Residue Replacements in a Minibinder against an AlpA-Family Transcriptional Regulator

The target is a transcriptional regulator of the AlpA family from Chromatiaceae, and the binder is a minibinder of 86 residues.

Target sequence: MPTCVLRLRTVLERTGYSRSGLYARIAAGLLPRPIALGARAAAWPEHDIDAVLAAMIRGATDDELRSLVSDIHARRSNFGLGANPRALATTNVSAAQETPARLRTG

Starting binder sequence: SKKKEKKRRKQIKIIKKLIRFLKERVSSENVKAALDLPELEAEEADPRDIMRFLKMVVKNKLPPKFKKEAEKYIEAFEAIDALEDD

Here is the predicted structure of the unmutated complex.
């Protein structure tokens, strides 16, 4: 699936939280922090929001959600790199197809 | 109305001061990141909704020795909020 980022409004719509509720959950480590889209804009990778929602649907505890969110943050440094290990062996990038990149803004 | 917009501007000034006060005194990186969000996406935010979040931070994340000072900002906001609109 194409990588997509969600702006605050879309995250609020998908999660059902109020703004204050969303901020509070980020502060508590129960939702991931956004990534910066520049000096004055922030967004969330769609798959990060989807992963947390799926865990909540499965009945994850707050401690389990905090662990998931911590893992999400830790994996951001290597996003896209571990998905193509053959690129490290000097093979051309396996995603040579021109799938349209998509950036959601809010 | 001009009176409603002036009230909103006063409330936003208090919110910005409280956010700055909190960011300097909380230790959690998640809390600091959440405190940045009202300014990044502030154009449509209701000041009351932002203040609701800030009250939670004061209650649950701020070391007790700073709570009395933080509450002065909350009281100032509430006093403005209680003023009648035109």

The structures and the effects on binding described here are computed, sensible estimates from a structure prediction model rather than laboratory measurements.

Trial 1 tested E41W. Binding to the target after E41W was predicted to be greatly reduced, though tentatively. In the starting design, the binder's Glu41, on its second helix, lay against the target's Leu8, with the target's Arg7, Arg19 and Arg40 nearby. With Trp41 the model gave no interface it could trust, so no new contacts can be described. A likely reason is that tryptophan took a negative charge away from an arginine-rich surface. The starting design remained the working design.

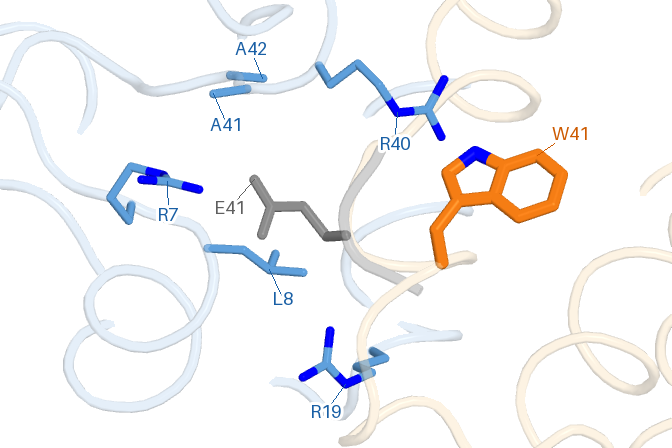
E41W, with the variant laid onto the earlier design's pose: the old side chain is gray, the new one orange, and the target's Arg7, Leu8, Arg19, Arg40, Ala41 and Ala42 are blue. Here and below, any dashes link polar atoms that lie close in one sampled model; the text goes by what most predictions agree on, which may be fewer bonds.

Trial 2 combined E41D/E44D. Relative to the working design, the pair was predicted to make the binder a poorer binder of the target. Both residues sit on the binder's second helix. Asp41 kept its contact with the target's Leu8 and formed a salt bridge with Arg19. At position 44, Glu had made a salt bridge with the target's Arg9, whereas Asp44 only grazed Arg19. The shorter side chain may have been unable to keep the link to Arg9, but the two replacements were not tested apart, so the loss cannot be assigned to either. Neither was carried forward.

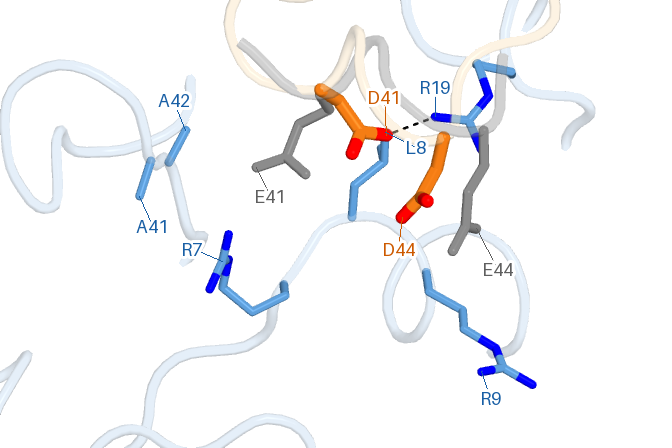
E41D/E44D, shown with the target's Arg7, Leu8, Arg9, Arg19, Ala41 and Ala42.

Trial 3 tested F53V. With F53V, the predicted affinity of the binder for the target fell sharply. Phe53, on the binder's third helix, had been packed against the target's Ser20, Tyr23, Ala24 and Ala27. The model could not place the valine variant with confidence. Valine is also hydrophobic, but it is smaller and lacks an aromatic ring, so it probably filled this site less well. Phe53 was kept.

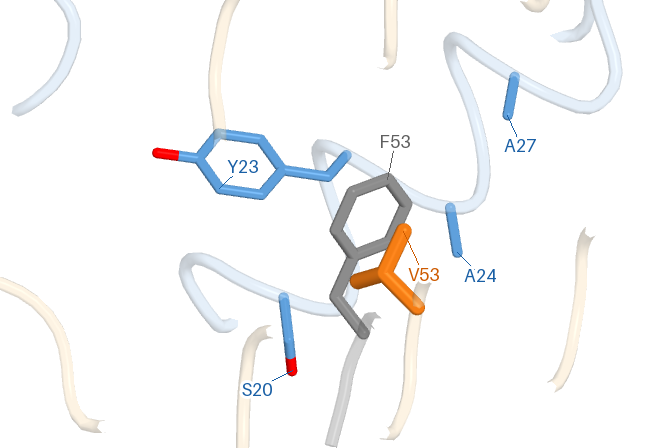
F53V, shown with the target's Ser20, Tyr23, Ala24 and Ala27.

Trial 4 looked at L37A, and the predicted call was that it strongly reduces binding. Leu37, on the binder's second helix, had rested against the target's Tyr23, Pro34 and Trp44, a greasy and largely aromatic patch. Once it was cut back to alanine, no reliable arrangement of the two proteins emerged. The small methyl group of alanine probably left much of that patch uncovered. The working design kept Leu37.

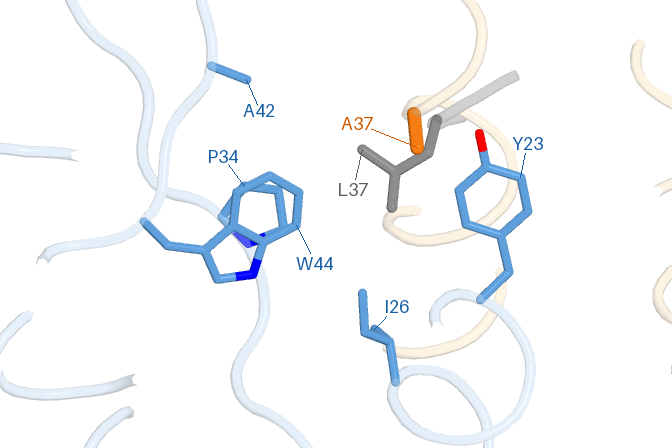
L37A, shown with the target's Tyr23, Ile26, Pro34, Ala42 and Trp44.

Trial 5 was a single-replacement variant, V31H, and its predicted verdict was strongly destabilizing for binding. Val31, on the binder's second helix, had made a hydrophobic contact with the target's Ala27. The histidine variant produced no dependable interface. Histidine is larger and more polar than valine, which probably suits a contact with a small, nonpolar alanine poorly. The working design was still the starting one.

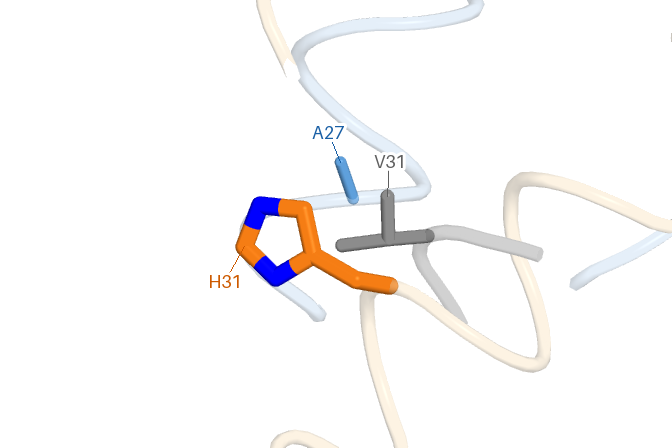
V31H, shown with the target's Ala27.

Trial 6 returned to position 41 with E41Q. Binding to the target after E41Q was predicted, tentatively, to be much reduced. Glutamine is nearly the same size and shape as glutamate but carries no charge. The contact of Glu41 with the target's Leu8 could not be followed into the variant, because the model settled on no trustworthy pose. Since size hardly changed, the likeliest cause is the missing negative charge near the target's arginines. Glu41 stayed in place.

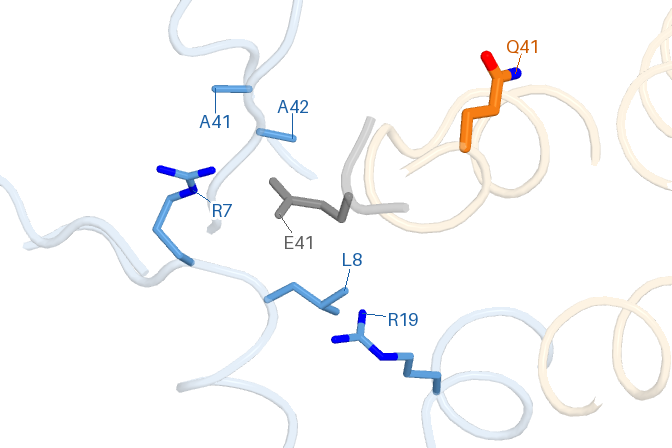
E41Q, with the variant laid onto the earlier design's pose and the target's Arg7, Leu8, Arg19, Ala41 and Ala42 drawn.

Trial 7 tested F53W. Relative to the working design, F53W was predicted to make the binder a poorer binder of the target, by a smaller margin than F53V. Trp53 still packed against the target's Tyr23 and Ala24, but the contacts of Phe53 with Ser20 and Ala27 were gone. The neighboring Met56 of the binder also lost its contact with Ala24. Tryptophan keeps the aromatic character but is bulkier, and it may have been too large for this site. Phe53 was retained.

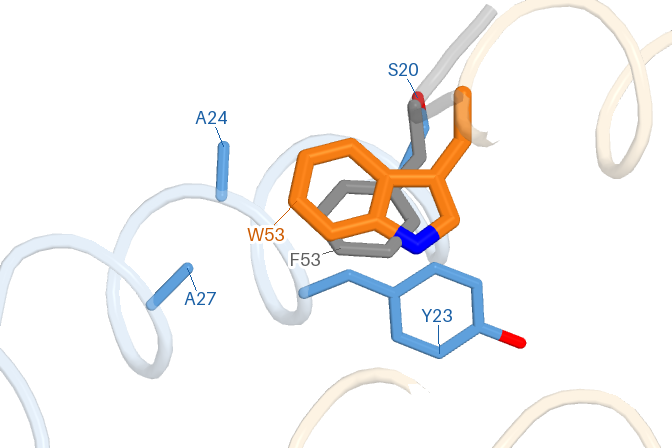
F53W, shown with the target's Ser20, Tyr23, Ala24 and Ala27.

Trial 8 tested E41N. With E41N, the predicted affinity of the binder for the target dropped by a large amount. Asparagine is both shorter than glutamate and uncharged. As with glutamine, no confident interface was available to show what became of the contact with the target's Leu8. The result fits the same inference, that a negative charge is useful here. The replacement was dropped.

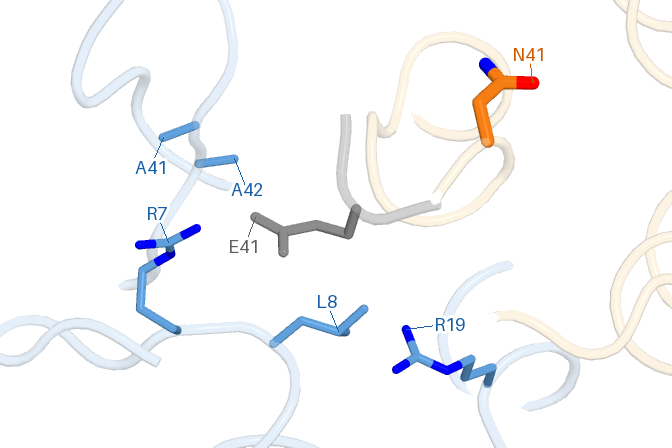
E41N, with the variant laid onto the earlier design's pose and the target's Arg7, Leu8, Arg19, Ala41 and Ala42 drawn.

Trial 9 looked at E41A/A45M, and the predicted call was that the pair strongly reduces binding. Ala41 lost the contact with the target's Leu8 and came only faintly near Ala42. Position 45 lies in the loop after the binder's second helix; there, methionine gained packing on the target's Leu8 and Tyr23, where alanine had made only a slight approach to Arg19. The whole binder shifted, however. Asn30 gave up its hydrogen bond with the target's Arg33 and Val31 its contact with Ala27, while Asp36 formed a new salt bridge with Arg33. The new hydrophobic packing may not have repaid the contacts lost in the shift, and the two replacements cannot be judged separately. Neither was adopted.

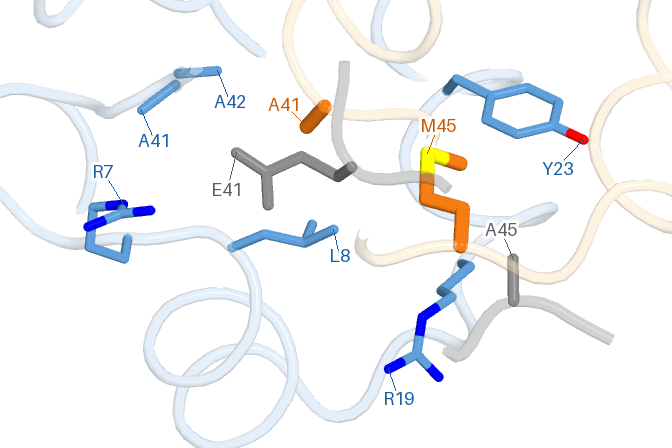
E41A/A45M, shown with the target's Arg7, Leu8, Arg19, Tyr23, Ala41 and Ala42.

Trial 10 was the variant P38A, and its predicted verdict was stabilizing for binding. Position 38 is on the binder's second helix, and both proline and alanine packed against the target's Tyr23. Elsewhere, the binder's Leu40 gained a contact with the target's Ala41, whereas Asp49 lost its packing and hydrogen bonds to Ser20. Alanine suits a helix better than proline does, so a better-formed helix may account for the gain. P38A was carried forward, and the working design now had Ala38.

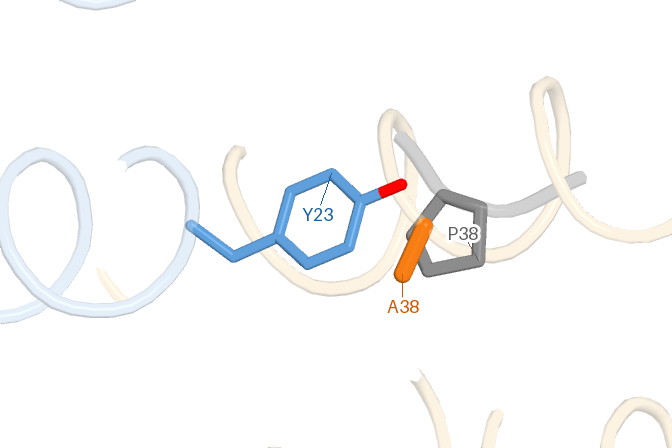
P38A, shown with the target's Tyr23.

Trial 11 tested A34T in that design. Binding to the target after A34T was predicted, tentatively, to be about unchanged. Ala34, on the binder's second helix, had packed against the target's Tyr23, Ile26 and Ala27. Thr34 kept Tyr23 and Ala27, lost Ile26, and added a side-chain hydrogen bond to the backbone of Ala27. Meanwhile the binder's Glu41 lost a salt bridge with the target's Arg19. These gains and losses may have roughly cancelled. The working design kept Ala34.

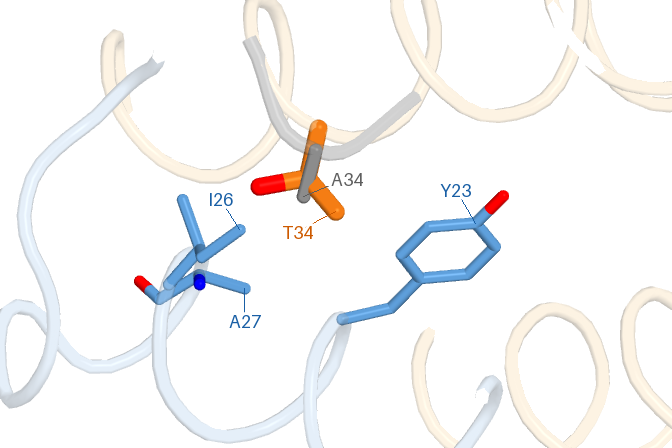
A34T, shown with the target's Tyr23, Ile26 and Ala27.

Trial 12 tested L37W. Relative to the working design, L37W was predicted to make the binder a far poorer binder of the target. Leu37 was now packed against the target's Tyr23 and Trp44. With tryptophan in its place, the model again had no pose worth reading in detail. Alanine had probably been too small here; tryptophan, though hydrophobic, was probably too large. Leu37 remained.

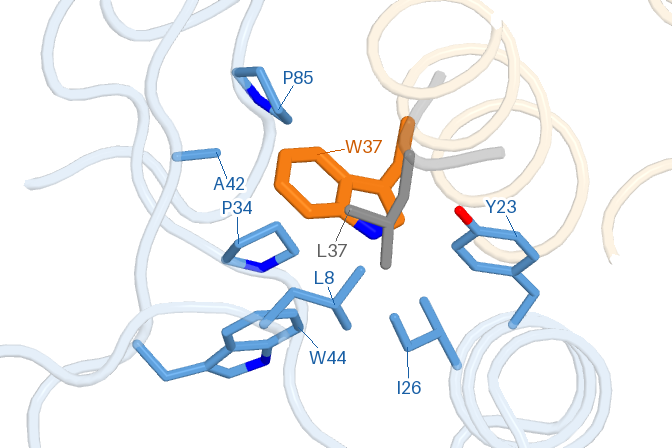
L37W, shown with the target's Leu8, Tyr23, Ile26, Pro34, Ala42, Trp44 and Pro85.

Trial 13 tested N30Y. With N30Y, the predicted affinity of the binder for the target fell steeply. Asn30, near the start of the binder's second helix, had packed on the target's Ala27 and hydrogen bonded with Arg33. Tyr30 kept Ala27 and reached Gly29 and His73, but the bond with Arg33 disappeared. The extra surface contact apparently did not make up for that lost polar link. Asn30 was kept.

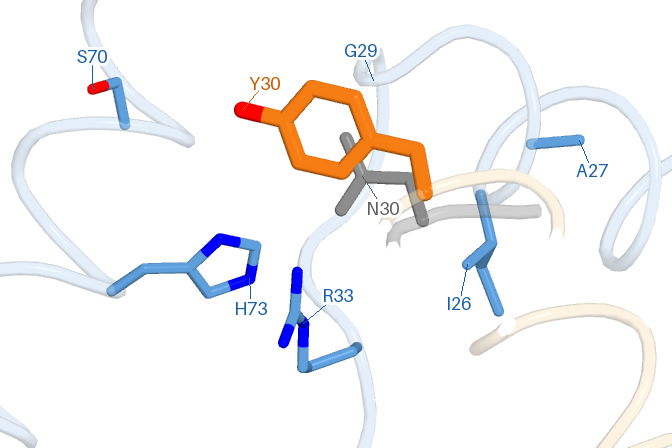
N30Y, shown with the target's Ile26, Ala27, Gly29, Arg33, Ser70 and His73.

Trial 14 looked at D36S/D46E, and the predicted call was that the pair enhances binding. Position 36 is on the binder's second helix and position 46 in the loop that follows it. Neither residue held a steady contact with the target before or after the change, so the contacts do not explain the result. Nor can the gain be credited to one replacement over the other. Both were carried forward, joining P38A.

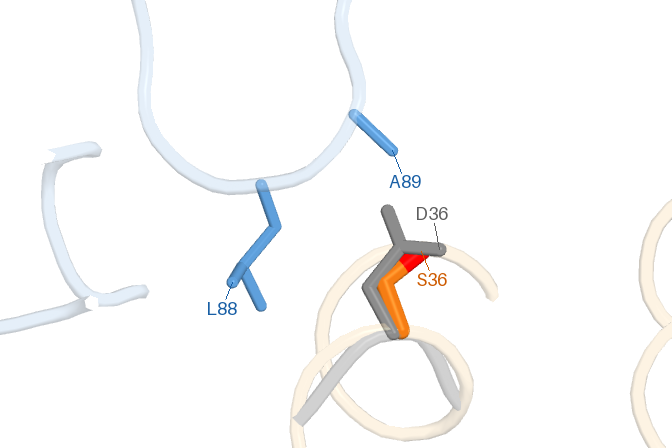
The D36S replacement, shown with the target's Leu88 and Ala89.

Trial 15 was the variant A42I, and its predicted verdict was stabilizing for binding. Position 42, on the binder's second helix, had no steady contact with the target as alanine and gained none as isoleucine. The one recorded change was a loss: the binder's Phe53 no longer touched the target's Ala27. The interface therefore offers no reason for the improvement. A42I was added to the working design.

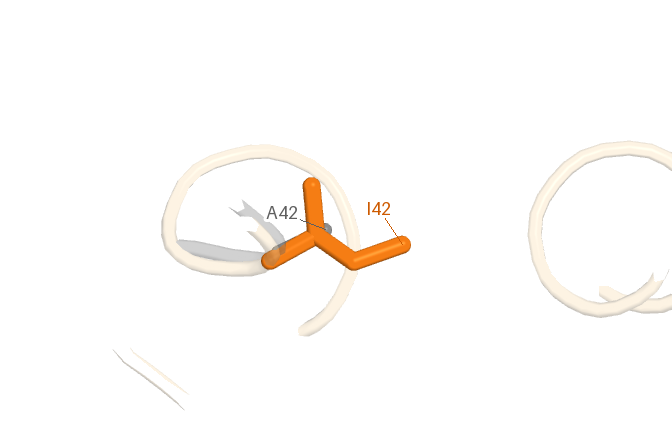
A42I, where no target residue is close enough to be drawn.

Trial 16 combined L40G/D49S. Binding to the target after this pair was predicted, tentatively, to be greatly reduced. Leu40, on the binder's second helix, had packed against the target's Arg40, Ala41 and Ala42; Gly40 touched nothing steadily. Asp49, on the third helix, had been only marginally near Ser20, and Ser49 ended up just within reach of Ile57, Arg58 and Gly59, because the binder had settled in a different pose. Glycine has no side chain to pack with, which may have helped to loosen the original arrangement, but the trial does not separate the two changes. Both were left out.

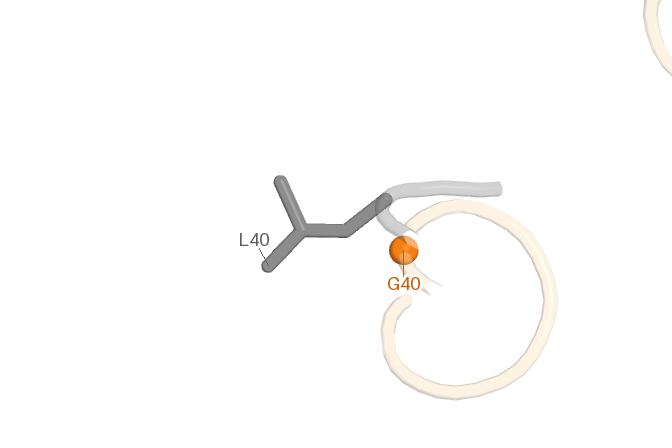
L40G, with the old binder laid onto the new pose and no target residue close enough to be drawn.

Trial 17 tested F53P. Relative to the working design, F53P was predicted to make the binder a much poorer binder of the target. Pro53 still packed on the target's Ser20 and Tyr23 but lost Ala24. The binder's Met56 also lost Ala24, and its Ala34 lost Tyr23, although Glu41 gained a salt bridge with Arg19. Proline tends to disrupt a helix, which may be why neighboring contacts suffered too. Phe53 stayed.

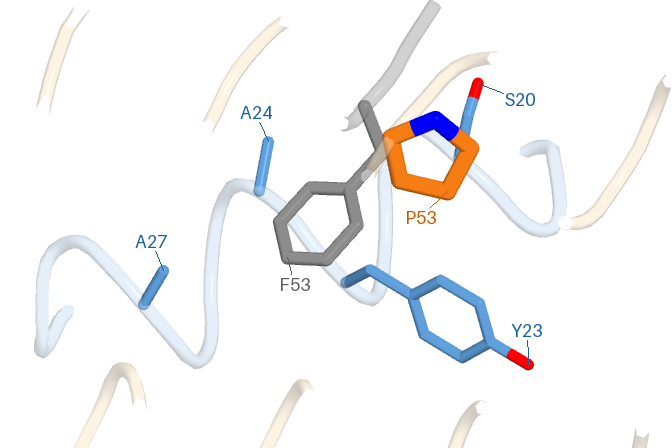
F53P, shown with the target's Ser20, Tyr23, Ala24 and Ala27.

The best design overall was therefore the one reached with A42I, which carries D36S, P38A, A42I and D46E together. It was predicted to bind far better than the starting design, through an interface modelled with confidence.

Final binder sequence: SKKKEKKRRKQIKIIKKLIRFLKERVSSENVKAALSLAELEIEEAEPRDIMRFLKMVVKNKLPPKFKKEAEKYIEAFEAIDALEDD

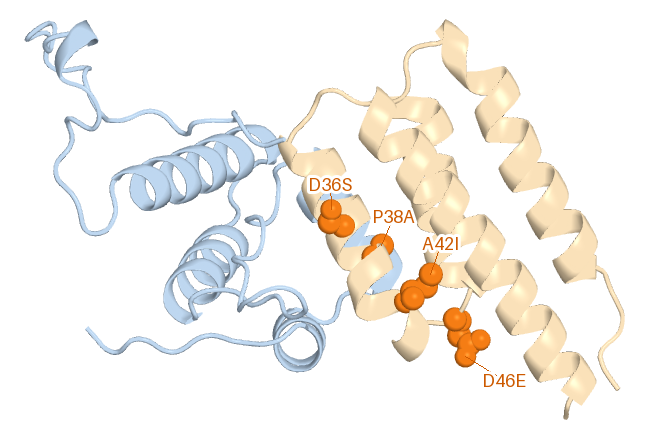
The whole final complex, with the target in pale blue, the binder in pale orange, and the side chains that differ from the start as orange spheres.

Taken together, the predictions favor a binder that lays two helices against the target's Tyr23, Ala24 and Ala27 and the loop residues around them. On the second helix, position 37 calls for a mid-sized hydrophobic side chain: leucine served, while alanine and tryptophan both failed badly. Position 31 favors a small nonpolar residue such as valine over histidine, and position 30 favors asparagine, which can bond with the target's Arg33, over tyrosine. Position 34 tolerates either alanine or threonine. Position 38 does better with alanine than with proline. Position 41 favors glutamate: every uncharged substitute was predicted to be much worse, though alanine was tried only alongside A45M, and aspartate, tried only alongside E44D, was also worse. On the third helix, position 53 wants phenylalanine, since valine, tryptophan and proline all lowered predicted binding. Leucine at position 40 is probably worth keeping, but its removal was tested only together with D49S. The changes to avoid are those that strip negative charge from the side facing the target's arginines, or that put an ill-sized side chain or a helix breaker where the helices pack. Finally, D36S/D46E and A42I improved the prediction without steady contacts of their own, so positions away from the interface also deserve testing, even when the reason for a gain stays unknown.